Researcher: The target is a bacterial tRNA-binding protein, with this sequence: MASIDDFQALDIRAGTITASKDFPEAVKPAYQLWIDFGEALGQKKSSAQLTDLYTKEELIGKQVLAVVNFPDRQIAGFRSEVLVLGLYSENGVVLIQPDKQIYNGSKLG

The starting minibinder is: GDDPEEEVREFRSRFRAFLRNFLRRNGPNEEAFFLLAAALAAAFLNWAEMDDDDDDDEEEEEFYAFAAEKMREDGRRIYEEFLNS

Predicted complex (target, then binder):
């Protein structure tokens, strides 16, 4: 059986962005995202600071990695449910993605 | 949440557990490990800075930035411990 760390660890899953919207109410520039994590986890929402390098339209259909087991955060009336993984660059946040298409809900690690 | 210190402690605890599991399952892949550790520290910082109170509270921002730096230190320590285990 897995260790106690298996129960406590961050749960990071692959998901596909199915919708994106501008988030003008956010203090820092961000999009609102809807992300499909498969049948077991379902659709989740996230606020993500991706406006520097991505248009909201080009995000539709992209796969991302996100932490799915941390408490929700309410942001300007929007409930952000997952933490999307990215890397800071001088030009903005760059997404971390699966190299090839994978089932939604696939676990990292 | 309402308690930044508790949020940091909780996320760091889960973060450390994830990194230990990653090494146990995948072995000492240095570049992948530290890139992932950095990405998770950044994801937490980004999430924390989206607080619904939403001001330019420099003290709170410094607190979360310090926490992210501590997470990167956690990664280095965990990696070294794995190599020495």
């Amino acid at each position: 059986m897995a260790s106690i760390d298996d129960f406590q660890a961050l749960d990071i899953r692959a998901g596909t962005i199915t919708a994106s919207k501008d988030f003008p109410e956010a203090v820092k520039p961000a999009y609102q995202l809807w992300i499909d994590f498969g049948e077991a986890l379902g659709q989740k929402k996230s606020s993500a600071q991706l406006t520097d390098l991505y248009t909201k339209e080009e995000l539709i259909g992209k796969q991302v990695l996100a932490v799915v087991n941390f408490p929700d955060r309410q942001i300007a009336g929007f409930r952000s449910e997952v933490l999307v993984l990215g890397l800071y660059s001088e030009n903005g946040v760059v997404l971390i993605q699966p190299d090839k298409q994978i089932y939604n809900g696939s676990k990292l690690g | 949440g309402d308690d930044p210190e508790e949020e940091v402690r909780e996320f760091r605890s889960r973060f450390r557990a994830f990194l230990r599991n990653f090494l146990r399952r995948n072995g000492p892949n240095e570049e992948a490990f530290f890139l992932l550790a950095a990405a998770l520290a950044a994801a937490f910082l980004n999430w924390a800075e989206m607080d619904d109170d939403d001001d330019d509270d420099e003290e709170e921002e410094e607190f979360y930035a310090f926490a992210a730096e501590k997470m990167r230190e956690d990664g280095r320590r965990i990696y070294e411990e794995f190599l020495n285990s």

Modeller: All structures and binding outcomes here are computational estimates, and none has been measured.

Researcher: What does the replacement F15Y do in the binder's first helix?

Modeller: It is expected to make little difference. Tyrosine rests against the target's L10 just as phenylalanine does, so the added hydroxyl seems tolerated without offering anything. The starting design remains our template.

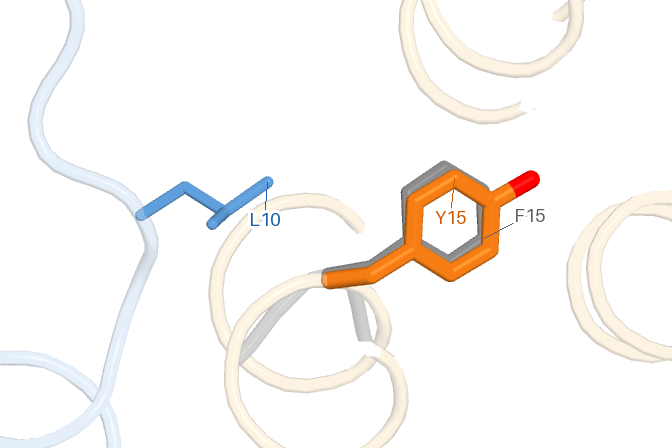
F15Y beside the target's L10, with the old side chain gray, the new one orange and target residues blue. In every panel, a dashed line is a polar contact in that particular model; the text goes by what most predictions agree on, which may be fewer bonds.

Researcher: How about R20I+L40F+F44N+E61R?

Modeller: That is expected to hurt badly, and no reliable bound structure emerges. In the template's second helix, L40 sits against the target's L10, I12 and L85, and F44 against its F70. Crowding the first site and making the second polar could both be costly, though this step cannot separate the four replacements.

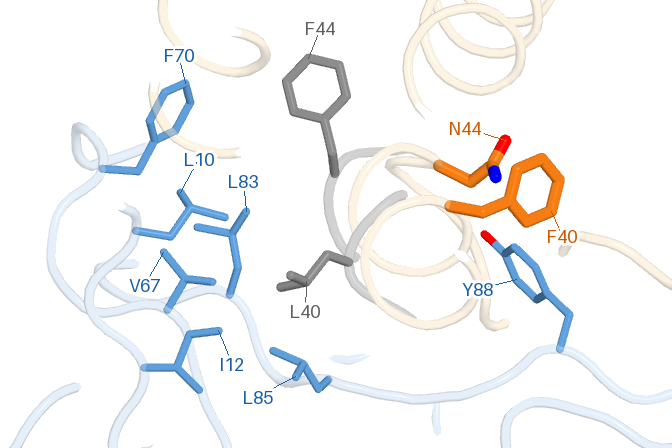
L40F and F44N overlaid on the template's pose, near target residues including L10, I12, F70 and L85.

Researcher: And W47M+Y64S?

Modeller: No real change is expected, so the template stays. Methionine at 47, in the second helix, still covers the target's F70, R73 and L83, although a backbone hydrogen bond to R73 goes. A flexible nonpolar chain can apparently stand in for the ring. Position 64 has no lasting target contact either way.

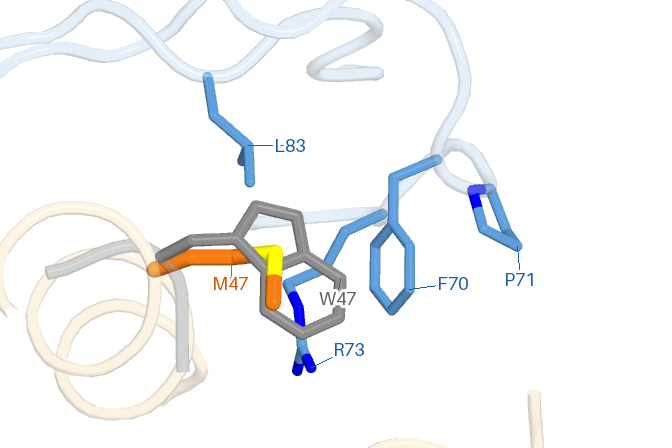
W47M with the target's F70, P71, R73 and L83.

Researcher: What follows from E10D, in the first helix?

Modeller: It is expected to help, and it enters the template. Aspartate keeps the charge on a shorter side chain and lies against the target's F70, as glutamate does. The binder's A17 loses touch with the target's Q8. These contacts do not explain the gain.

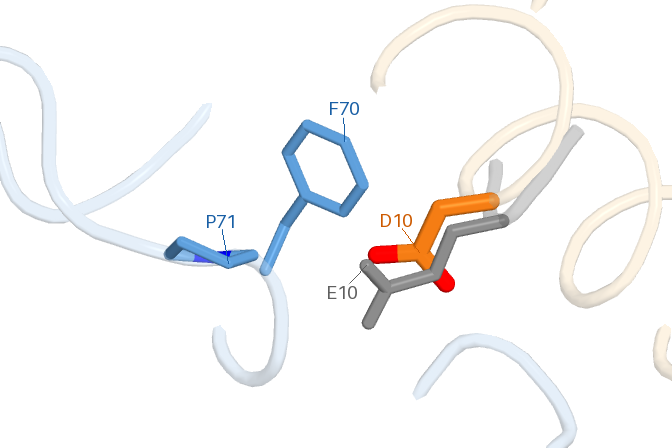
E10D beside the target's F70 and P71.

Researcher: What about F11K+A17G+A42E+A48G?

Modeller: A large loss is expected, with no dependable placement of the binder. The template's F11 nestles among the target's L10, F70 and L83, an oily setting ill suited to lysine's charge. The glycines may also loosen the first two helices, and glutamate replaces an alanine lying against the target's Y88. Any of these might contribute.

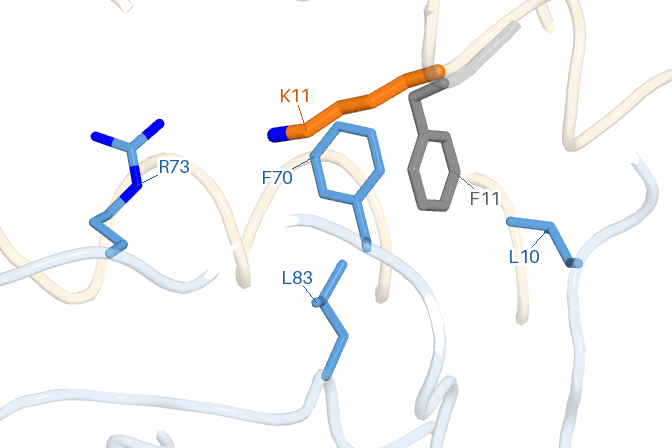
F11K overlaid on the template's pose, with the target's L10, F70, R73 and L83.

Researcher: Suppose the step is D10A+K70E.

Modeller: The expected effect is neutral, and D10 stays. Alanine still touches the target's F70, while the binder's own position 70, in the third helix, makes no persistent contact. This suggests that a short side chain may matter more at 10 than a negative charge.

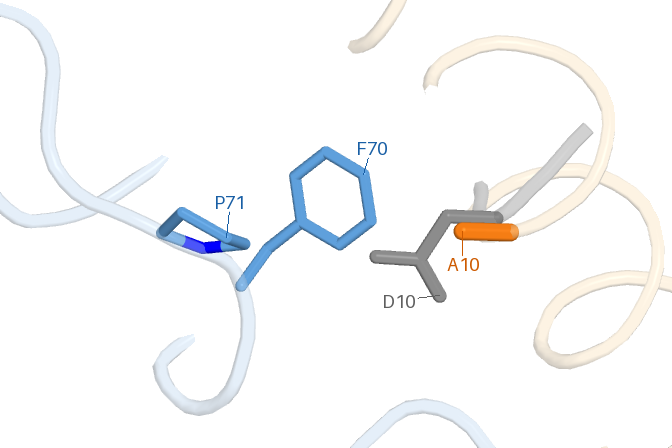
D10A next to the target's F70 and P71.

Researcher: What does F44I do alone?

Modeller: It is expected to hurt, so phenylalanine stays. Its ring meets the target's F70, whereas isoleucine makes no stable target contact. The binder's D10, F15 and A43 also lose contacts, with the target's F70, L10 and L85 respectively. Being hydrophobic seems insufficient here, and the ring's reach or shape probably helps seat the helices.

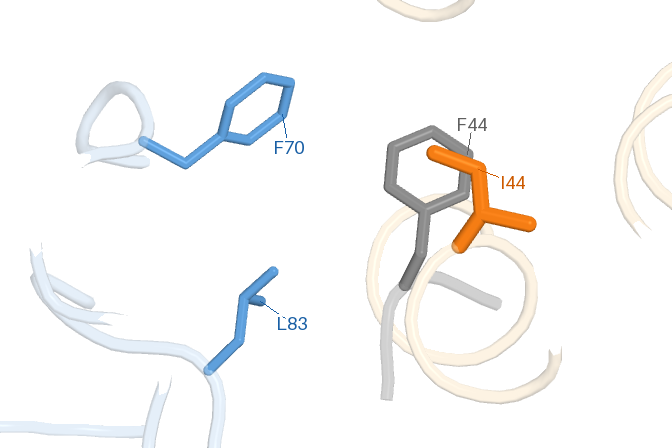
F44I with the target's F70 and L83.

Researcher: How does F15Y+F18L+A39I+D52N fare?

Modeller: Poorly: it is expected to hurt a great deal, leaving the bound arrangement uncertain. F15Y is harmless alone, which points to the others or their combination. In the template, F18 spans the target's L10, I12 and L108, A39 fits against its L85 and I96, and D52 touches its I75. Leucine may underfill the first site and isoleucine overfill the second.

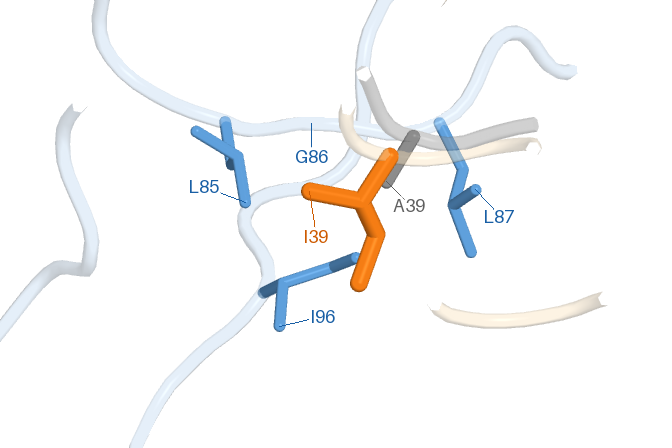
A39I overlaid on the template's pose, with the target's L85, G86, L87 and I96.

Researcher: And A17P+L36Q+L40I+E49L?

Modeller: These are expected to do severe harm, and the prediction settles on no convincing complex. Proline could disrupt the first helix where A17 meets the target's D5 and A9. Glutamine puts a polar group where L36 contacts the target's L108, and isoleucine reshapes the side chain facing its L10, I12 and L85. The blame cannot be apportioned.

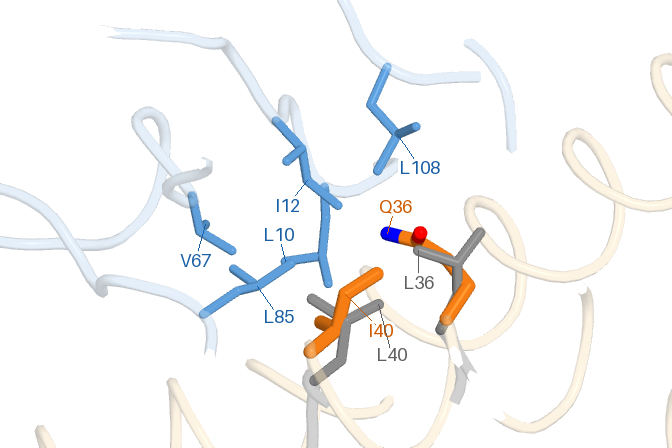
L40I and L36Q overlaid on the template's pose, near the target's L10, I12, V67, L85 and L108.

Researcher: What happens with N46D+D52E?

Modeller: Predicted binding holds level, and neither is adopted at this step. Aspartate at 46, in the second helix, keeps the hydrogen bond to the target's Y88 but lets go of its Q49. In the following loop, glutamate at 52 trades contact with the target's I75 for a hydrogen bond to its A76 backbone. The exchanges may simply balance.

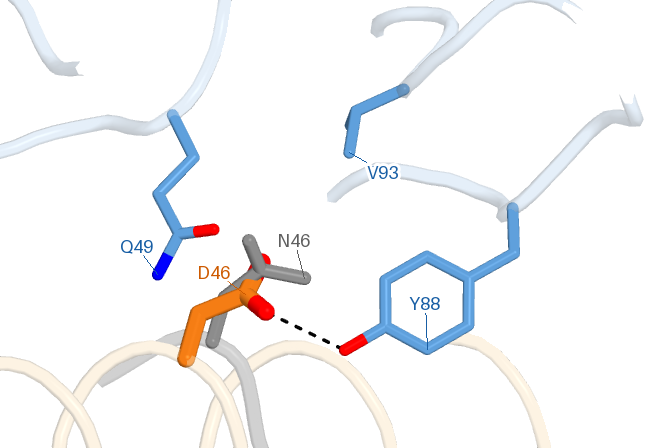
N46D among the target's Q49, Y88 and V93.

Researcher: What about D51N in that loop?

Modeller: It is expected neither to help nor to hurt. D51 forms a salt bridge with the target's R73, while neutral asparagine only grazes that arginine and the target's V27 and I75. The bridge seems dispensable, although the template keeps it.

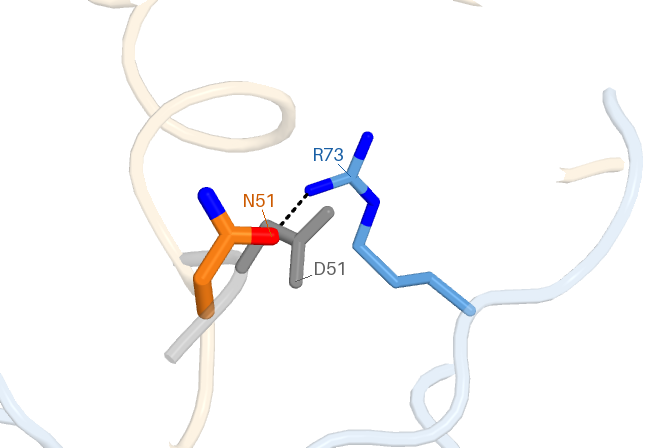
D51N beside the target's R73.

Researcher: Take F18W+R25N+A48S+E49W next.

Modeller: The expected damage is large, with no trustworthy binding geometry. Tryptophan may be too big for the place F18 occupies among the target's L10, I12 and L108, and asparagine cannot reproduce R25's salt bridge to the target's D6. Positions 48 and 49 only brush the target in the template, but they cannot be cleared either.

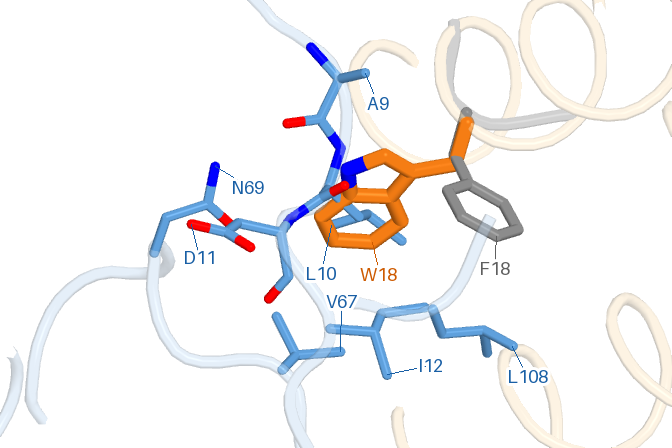
F18W overlaid on the template's pose, among target residues including L10, I12 and L108.

Researcher: Does D52M+E81W change anything?

Modeller: Little change is expected, and the template stands. Methionine at 52 leaves the target's I75 and just skims its V27, while position 81 in the third helix stays out of steady contact. The binder's R14 and N46 lose hydrogen bonds to the target's Q8 and Y88 without evident cost. Neither larger hydrophobic side chain finds much to cover.

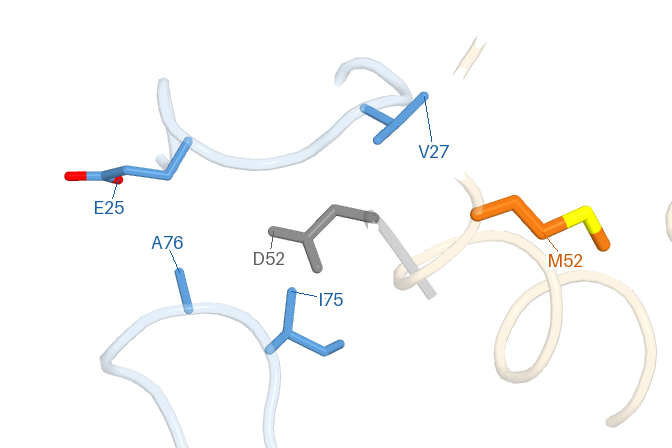
D52M near the target's E25, V27, I75 and A76.

Researcher: And R20K+A39V+A43Y+N46F?

Modeller: That set is expected to hurt heavily, yielding no credible bound model. The template's A39 and A43 both lie against the target's L85, where larger side chains could push the second helix away. Phenylalanine also lacks N46's side-chain hydrogen bonding to the target's Y88, and lysine may alter R20's salt bridge with its D5. No single cause is isolated.

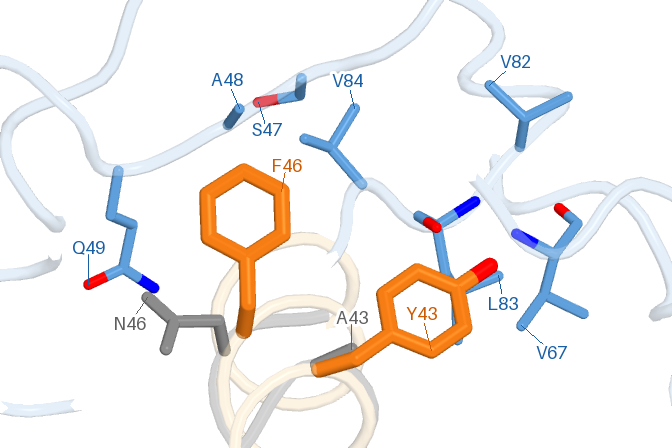
N46F and A43Y overlaid on the template's pose, near target residues including Q49, V67, L83 and V84.

Researcher: What about E49T+M50A, where the second helix ends?

Modeller: The pair is expected to help, and both join the template. Glutamate at 49 has only glancing contact with the target's K28 and Q49, whereas threonine hydrogen-bonds to K28. Alanine at 50 keeps methionine's contact with the target's I75 but gives up its A30 and Q49. Smaller side chains may let this end settle better, though the credit belongs to the pair.

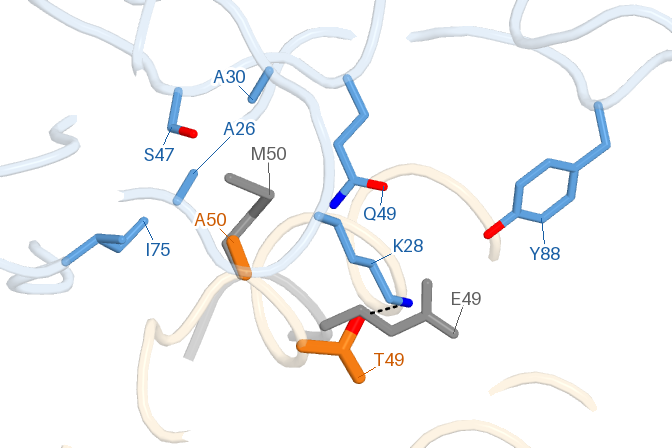
M50A and E49T with target residues including K28, A30, Q49 and I75.

Researcher: Then E6Q+A42N+N46D+D52V?

Modeller: This is expected to help too, so all four carry forward. Asparagine at 42 adds a backbone-mediated hydrogen bond to the target's Y88, and D46 retains its own bond to that tyrosine. The binder's W47 gains one to the target's P71 backbone. V52 scarcely touches the target, and Q6 has no steady contact. Since N46D brings no gain alongside D52E, A42N is a plausible contributor, but it is untested alone.

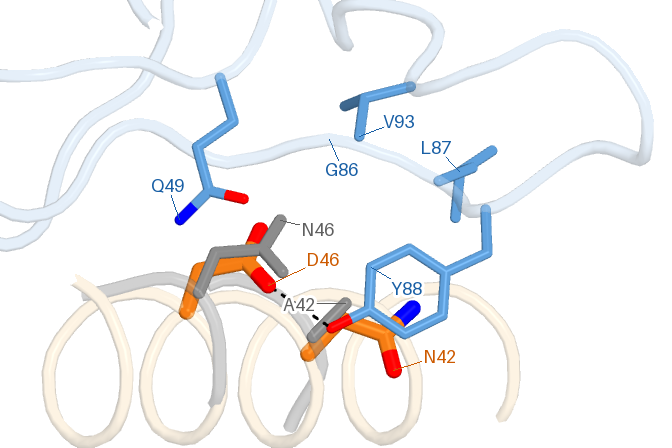
N46D and A42N with the target's Q49, G86, L87, Y88 and V93.

Researcher: How does F11M+D51L compare?

Modeller: It is expected to hurt considerably. Methionine at 11 still reaches the target's L10 and F70 but misses its L83, and the binder's nearby D10 and R14 lose contacts. Leucine at 51 swaps the salt bridge with the target's R73 for contact with its I75. D51N loses that bridge harmlessly, so suspicion falls on the missing ring at 11, although leucine could bring its own cost.

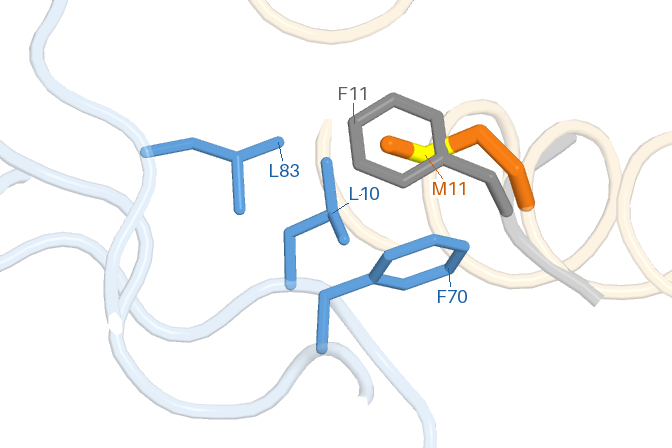
F11M with the target's L10, F70 and L83.

Researcher: And E7M+R20H+A43L+A48Y?

Modeller: A steep decline is expected, despite some new contacts. Leucine at 43 presses on the target's L83, V84 and L85, and tyrosine at 48 on its F70 and R73. Yet the binder's F11, F15 and A39 lose the target's L83, L10 and L85 respectively, as though the added bulk props the surfaces apart. Methionine also removes E7's salt bridge to the target's R73, so bulk may not be the whole story. Position 20 is out of contact.

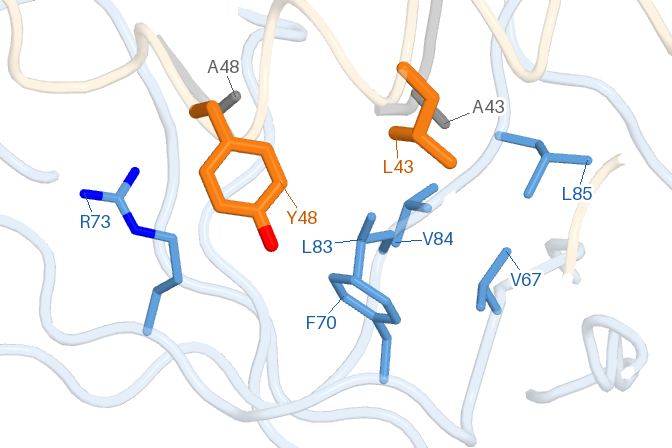
A43L and A48Y with the target's V67, F70, R73, L83, V84 and L85.

Researcher: What does N21G do in the first helix?

Modeller: It is expected to leave binding much the same, so N21 stays. In this template the asparagine only brushes the target's A9, and glycine makes no lasting contact, so there seems little to lose.

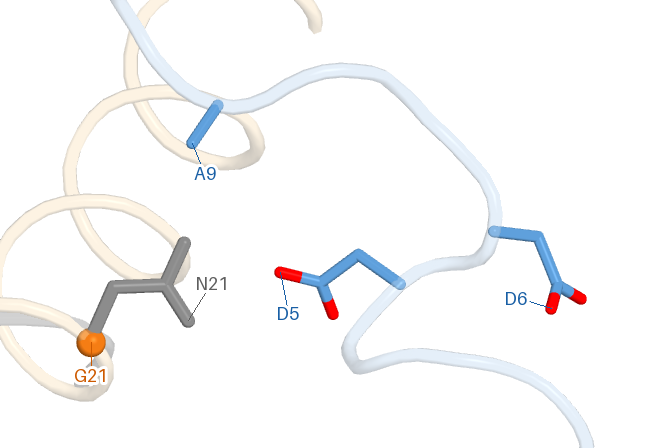
N21G near the target's D5, D6 and A9.

Researcher: Which design comes out best overall?

Modeller: The template carrying E6Q+E10D+A42N+N46D+E49T+M50A+D52V. It is predicted to bind far better than the start, with a confidently modelled interface. Its sequence is: GDDPEQEVRDFRSRFRAFLRNFLRRNGPNEEAFFLLAAALANAFLDWATADVDDDDDEEEEEFYAFAAEKMREDGRRIYEEFLNS

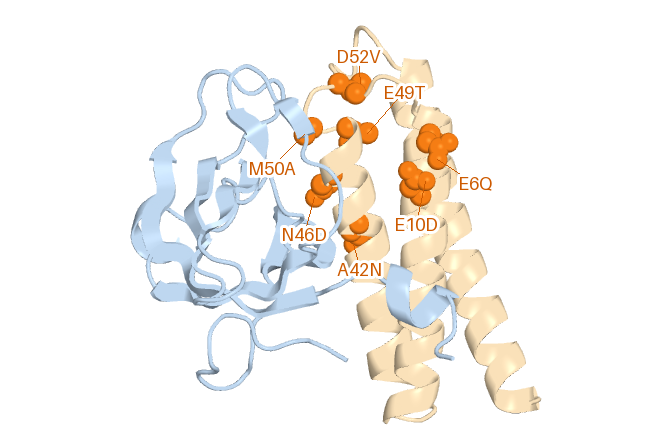
The final complex, with the target pale blue, the binder pale orange and side chains that differ from the start as orange spheres.

Researcher: What does this target want from a binder?

Modeller: The predictions favor two helices covering its hydrophobic surface. Binder F11 and F44 supply rings against the target's F70, joined by a large nonpolar side chain at 47, either tryptophan or methionine. Binder F15, F18, L36 and L40 cover the patch formed by the target's L10, I12, L85 and L108, and small alanines at 39, 43 and 48 appear to allow a close approach. Among these, only the preference at 44 is isolated by a single replacement.

Around that core, the predictions favor short side chains at binder positions 10 and 50, polar N42 and D46 by the target's Y88, and T49 by its K28. Binder E7 and D51 pair with the target's R73, though D51's charge appears optional, and positions 21 and 52 are forgiving. The changes to avoid appear to be removing the rings at 11 and 44, putting polar groups into the hydrophobic core, enlarging those alanines, and breaking the contacting helices with proline.